Student: The target is a DUF5018 domain-containing protein from Bacteroidota: MKRYIPLFGFLLLAFSSCLKSGLDENLPKFKDAQITDVFMEYRFEDPNSTSGGSPVVRVVTLNLTNKQFLKIEDHPGASTDSVVFDVTVPPASGSFTEAERAKVSTTNLVFMSNISTAATMSAVGSAPRPGAPGDFTQPQQYLVTAADGSTRTWTIRIANFIK

The starting nanobody is: EVQLVESGGGVVQPGGSLRLSCAASGFTKDPYLLEWVRQAPGKGPEWVSSIFSNGNFTLYADSVKGRFTISRDNSKNTLYLQMNSLRPEDTALYYCARGKASTSPDEPYKYDYSSQGTLVTVSS

Where do they meet?

Tutor: The site spans target strand residues, including Q68, F69, L70, V84, D86 and R157, and the stretch from D74 to A78. Numbering is sequential along each chain, not by antibody convention. Every structure and effect here comes from computational prediction rather than measurement.

Student: What is the verdict on the first trial, binder Y to L at position 32 and E to Y at position 35?

Tutor: Very unfavourable; predicted binding plunges. Y32 lay against target N66, Q68 and F85 and hydrogen-bonded to D86, while binder E35 bonded to target H75. Without those side chains, no reliable pose emerges.

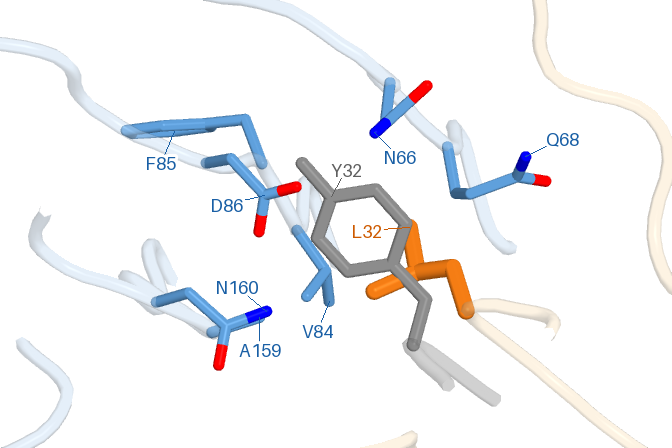
Y to L at position 32 near target N66 and D86, with the old side chain gray, the new orange and target residues blue. Each close-up shows one of several predicted models, with close polar atoms joined by dashes; the description keeps to bonds found in a majority of the models.

Student: Are D to K at position 30, N to F at 54, L to I at 59 and G to T at 99 neutral together?

Tutor: No, they are predicted to be detrimental. Positions 54 and 99 lose hydrogen bonds to target A159 and Q68, and I59 no longer reaches target A78.

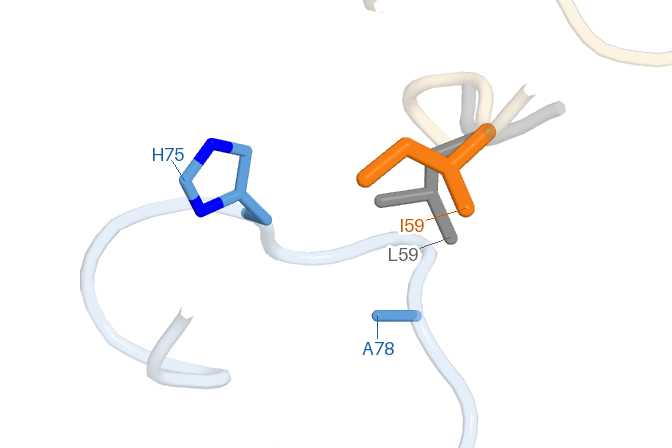
L to I at position 59, beside target H75 and A78.

Student: Do S to R at position 53, A to L at 101 and T to N at 103 improve complementarity?

Tutor: Yes, modelled binding improves, making this the best design so far. S53 had no steady partner, whereas positively charged R53 forms a salt bridge with target D86. L101 still touches target N66. The bridge may explain the gain, but no replacement is isolated.

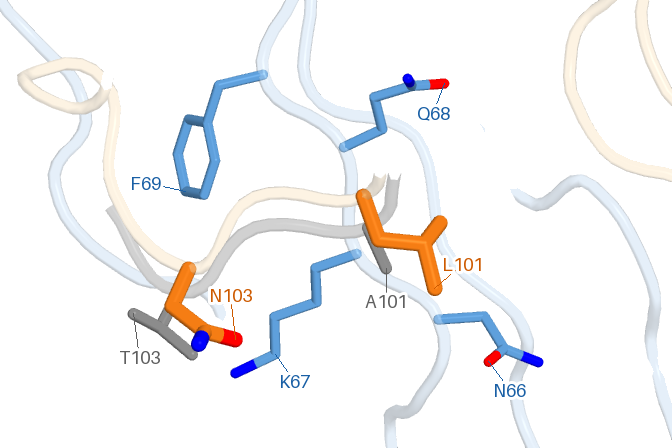
A to L at position 101 and T to N at 103, along target N66 to F69.

Student: Do L to Y at position 101, S to M at 102, N to F at 103 and D to E at 106 help?

Tutor: No, predicted binding is far worse. Y101 adds a hydrogen bond to target N66, but those from position 102 to target K67 and F69 vanish, as does that from 106 to target Q34. The added bulk may displace the loop.

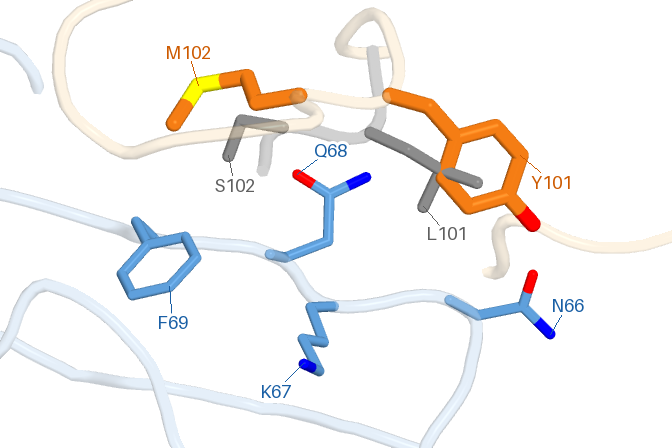
L to Y at position 101 and S to M at 102, along target N66 to F69.

Student: Do F to V at position 57, S to P at 102, S to N at 104 and P to A at 105 damage the interface?

Tutor: Yes, binding likely suffers badly. F57 rested on target R157, S102 bonded to the target backbone, and P105 met target T36 and F69. No dependable pose shows which loss matters.

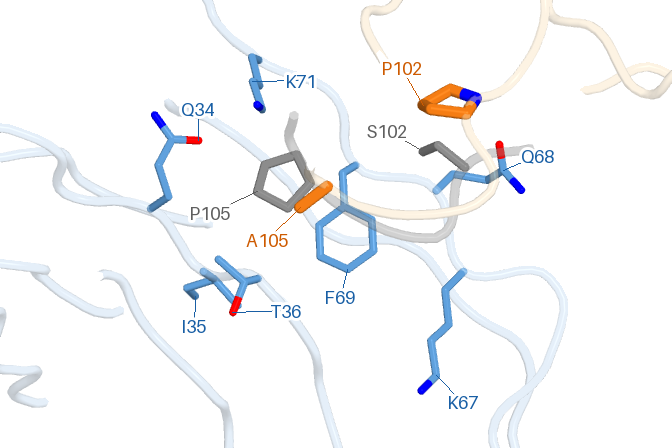
P to A at position 105 and S to P at 102, near target T36, K67 and F69.

Student: How would you judge N to S at position 54 with Y to R at 111?

Tutor: Neutral; computed binding is about flat, so neither is kept. Position 54 still only grazes target A159, and 111 has no steady partner before or after.

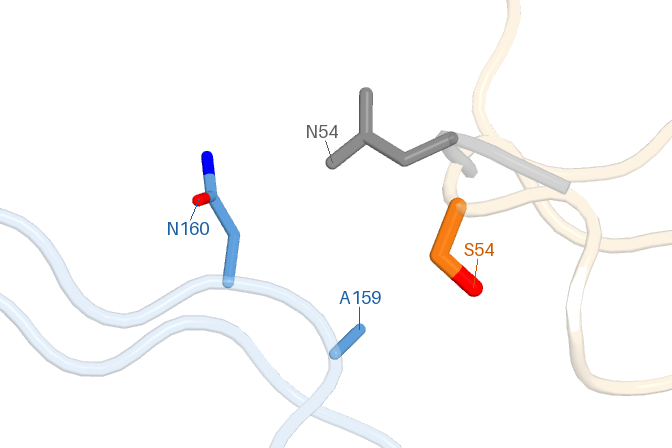
N to S at position 54, beside target A159 and N160.

Student: Is it neutral to combine just F to V at position 57, S to P at 102 and P to A at 105?

Tutor: No, it is predicted to be highly detrimental, again without a trustworthy pose. That collapse therefore doesn't require the replacement at 104.

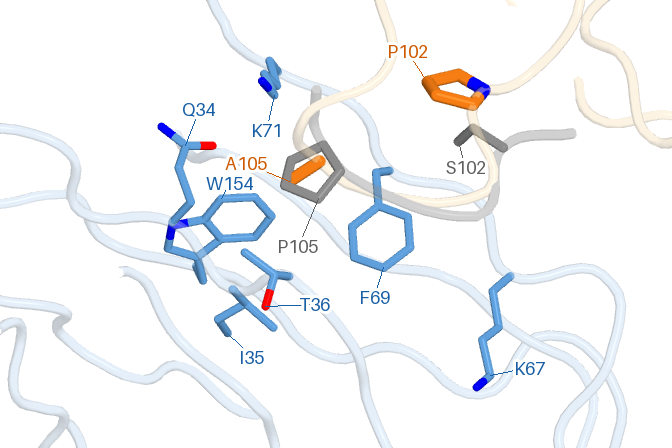
P to A at position 105 and S to P at 102, near target Q34, K67 and F69.

Student: Do L to N at position 33 and F to Y at 52 improve the fit?

Tutor: No, modelled binding worsens. N33 hydrogen-bonds to target Q68 but leaves L70, and Y52 exchanges target A159 for L70. Binder S102 also loses its bonds to the target backbone. Added polarity may suit this greasy patch poorly.

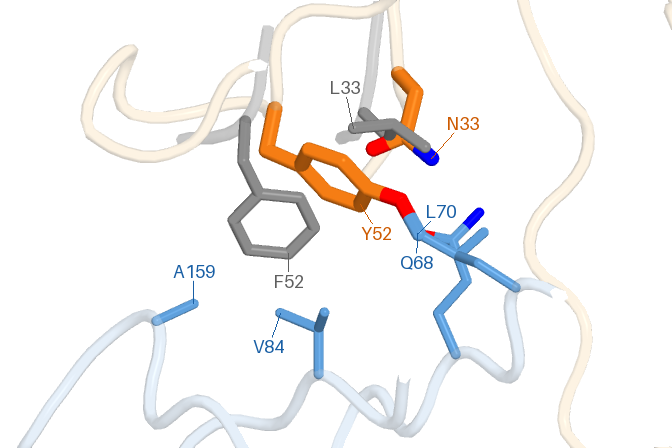
F to Y at position 52 and L to N at 33, near target Q68, L70 and V84.

Student: Does it bind better with K to P at position 100 and Y to R at 111?

Tutor: Yes, predicted binding rises, and both carry forward. P100 keeps the backbone bond to target Q68, R111 gains one to target D74's backbone, and N103 takes over S102's bonds to target K67 and F69. R111 found no partner earlier, so proline may help by shaping the loop.

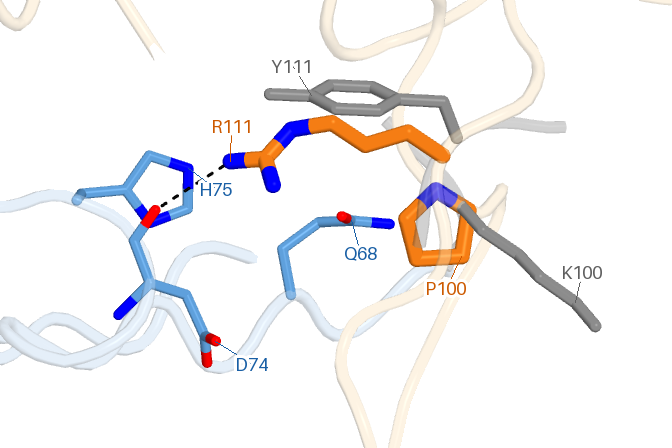
K to P at position 100 and Y to R at 111, with target Q68, D74 and H75.

Student: Is there harm in F to Y at position 52, F to E at 57 and Y to L at 109?

Tutor: Yes, binding is expected to suffer greatly, and no convincing pose remains. Both phenylalanines touched target V84, and Y109 lay against target L70, D74 and H75. Disturbing three aromatic contacts may be too much.

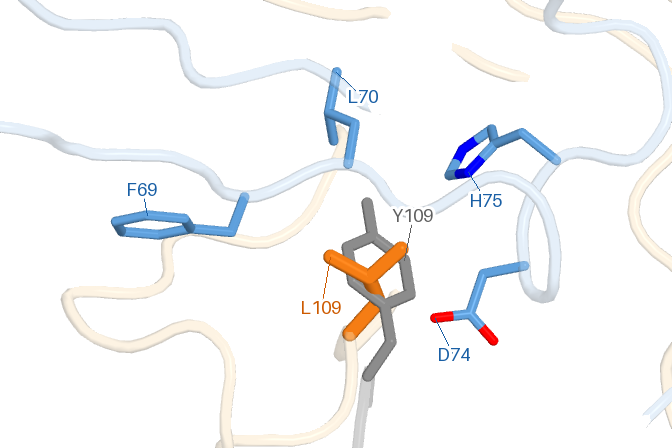
Y to L at position 109, near target L70, D74 and H75.

Student: Your verdict on S to K at position 102 and S to W at 104?

Tutor: Unfavourable; computed binding falls. S102 touched target N66, but neither larger side chain finds a steady partner, and N103 loses its backbone bond to target K67.

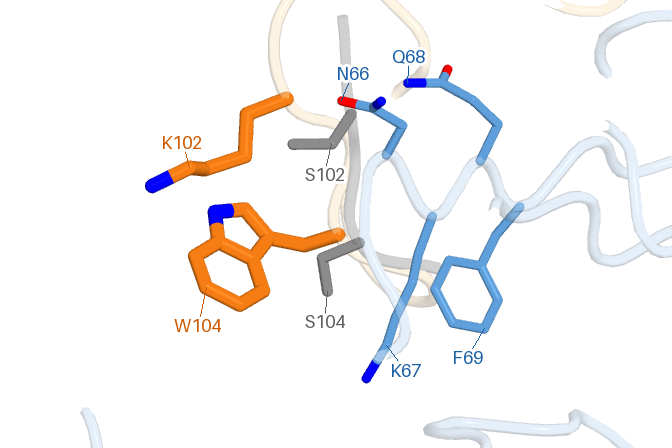
S to K at position 102 and S to W at 104, along target N66 to F69.

Student: Are S to N at position 102 and P to F at 105 neutral?

Tutor: No, they lower predicted binding. N102 adds a bond to target K67's backbone, and F105 keeps proline's contacts with target T36, F69 and K71. The contacts don't explain this decline.

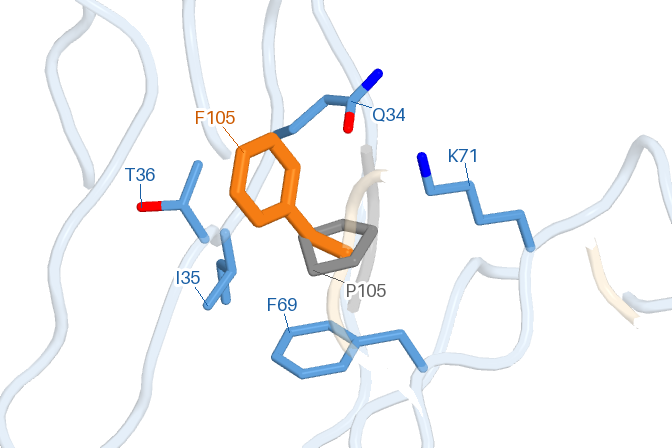
P to F at position 105, near target T36, F69 and K71.

Student: Do K to H at position 29 and Y to S at 109 make a closer match?

Tutor: No, modelled binding worsens sharply. Position 29 stays out of contact. S109 hydrogen-bonds to target D74 but gives up L70 and H75, suggesting that the ring's broad surface matters.

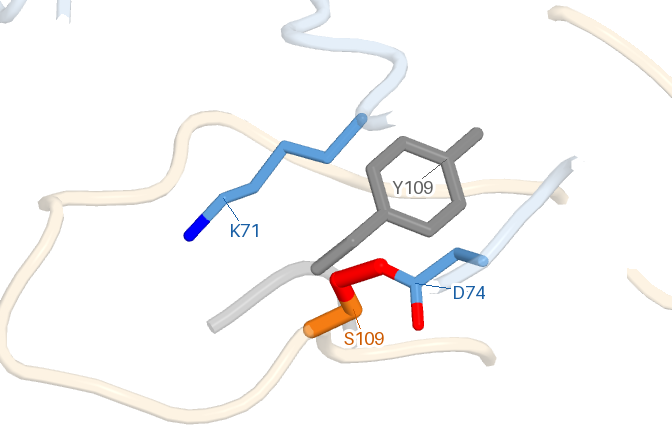
Y to S at position 109 near target K71 and D74, with the old binder overlaid on the new pose.

Student: Do L to M at position 33, N to F at 56 and F to L at 57 strengthen binding?

Tutor: No, it is predicted to weaken. M33 and L57 keep the old partners, and F56 reaches target A159 and N160. However, hydrogen bonds from binder N54 and K65 to the target backbone disappear, perhaps outweighing that gain.

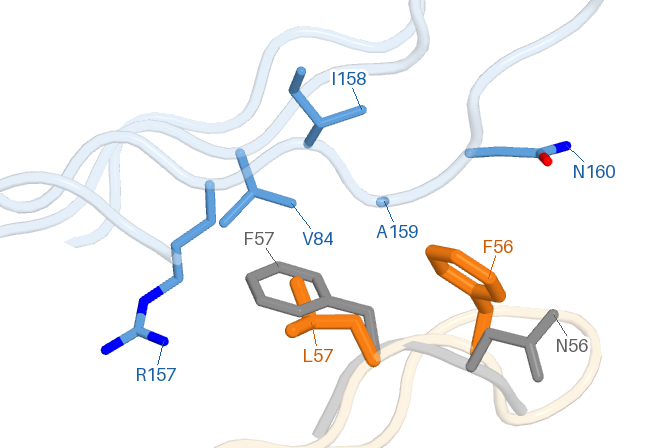
F to L at position 57 and N to F at 56 near target R157 and A159, with the old binder overlaid on the new pose.

Student: Would N to L at position 54, F to Y at 57, N to S at 103 and Y to S at 109 hurt?

Tutor: Yes, binding likely suffers severely, with no credible pose. N54 and N103 had bonded to the target backbone. Losing Y109's ring is again a suspect, though not isolated.

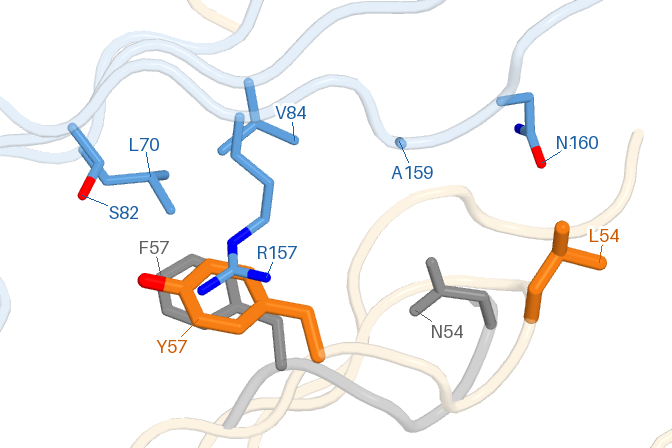
F to Y at position 57 and N to L at 54, near target V84, R157 and A159.

Student: How do you rate F to V at position 57, S to P at 102, N to G at 103 and P to A at 105?

Tutor: Favourable; predicted binding rises, giving a new best design so far. V57 adds target A159 to its contacts, and P102 adds target Q68. G103 and A105 retain backbone bonds to target K67 and K71. Three of these replacements fared badly before, so flexible G103, the inherited P100 and R111, or both may let the loop accommodate them.

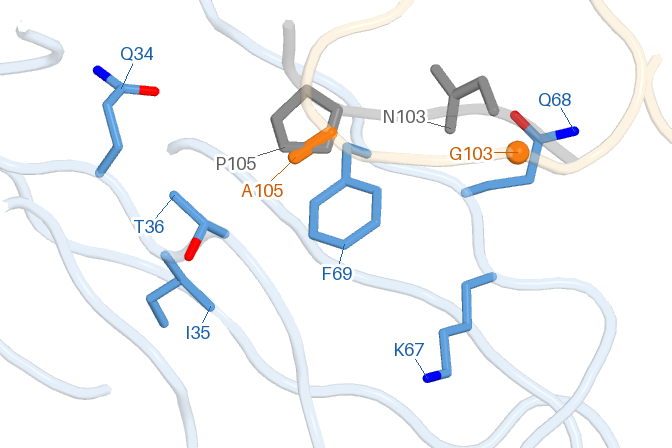
P to A at position 105 and N to G at 103, near target T36, K67 and F69.

Student: Are N to H at position 56 and A to D at 105 neutral?

Tutor: No, computed binding drops. H56 loses asparagine's bond to target A159's backbone. D105 leaves target F69 and K71 and only brushes T36, perhaps because charge is costly against that aromatic surface.

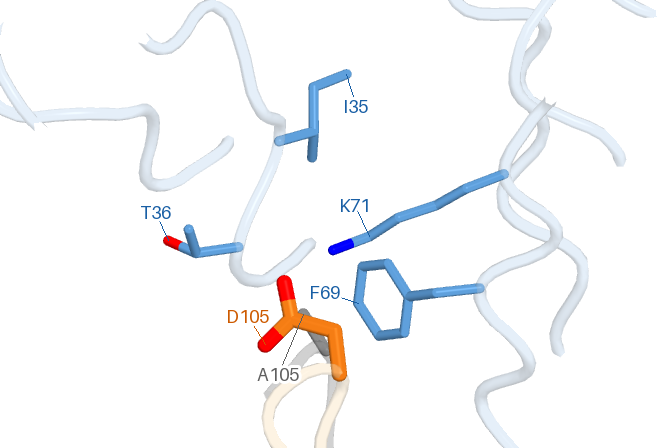
A to D at position 105, near target T36, F69 and K71.

Student: Which design is best overall?

Tutor: The one carrying R53, V57, P100, L101, P102, G103, A105 and R111, with a confident modelled interface and far better predicted binding than the start: EVQLVESGGGVVQPGGSLRLSCAASGFTKDPYLLEWVRQAPGKGPEWVSSIFRNGNVTLYADSVKGRFTISRDNSKNTLYLQMNSLRPEDTALYYCARGPLPGSADEPYKRDYSSQGTLVTVSS

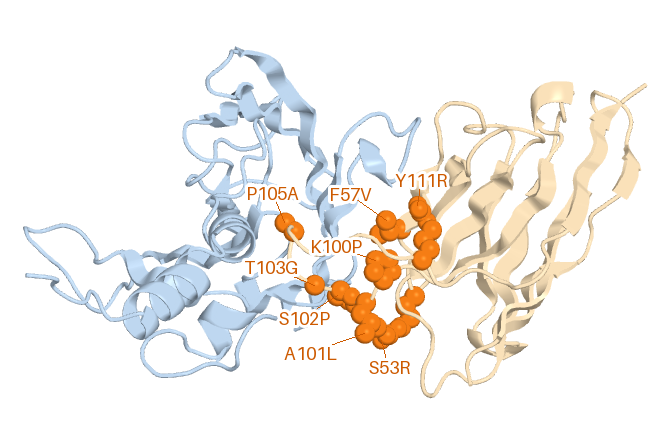
The final complex, with the target pale blue, the binder pale orange and changed side chains as orange spheres.

Student: What does this target want from a binder?

Tutor: The predictions favour aromatic Y32 by target N66 and D86, and W47 and Y109 around target H75, where binder E35 adds a hydrogen bond. Nonpolar F52, V57 and L59 cover the target's L70 and V84 patch, while N56 and R111 bond to its backbone. Along target K67 to K71, they favour a compact loop bonding through the backbones of P100, G103 and A105.

They argue against removing the rings at binder positions 32 and 109, crowding 102 to 105, or putting charge at 57 or 105. These lessons are inferred from grouped replacements, whose effects can reverse when neighbouring residues change.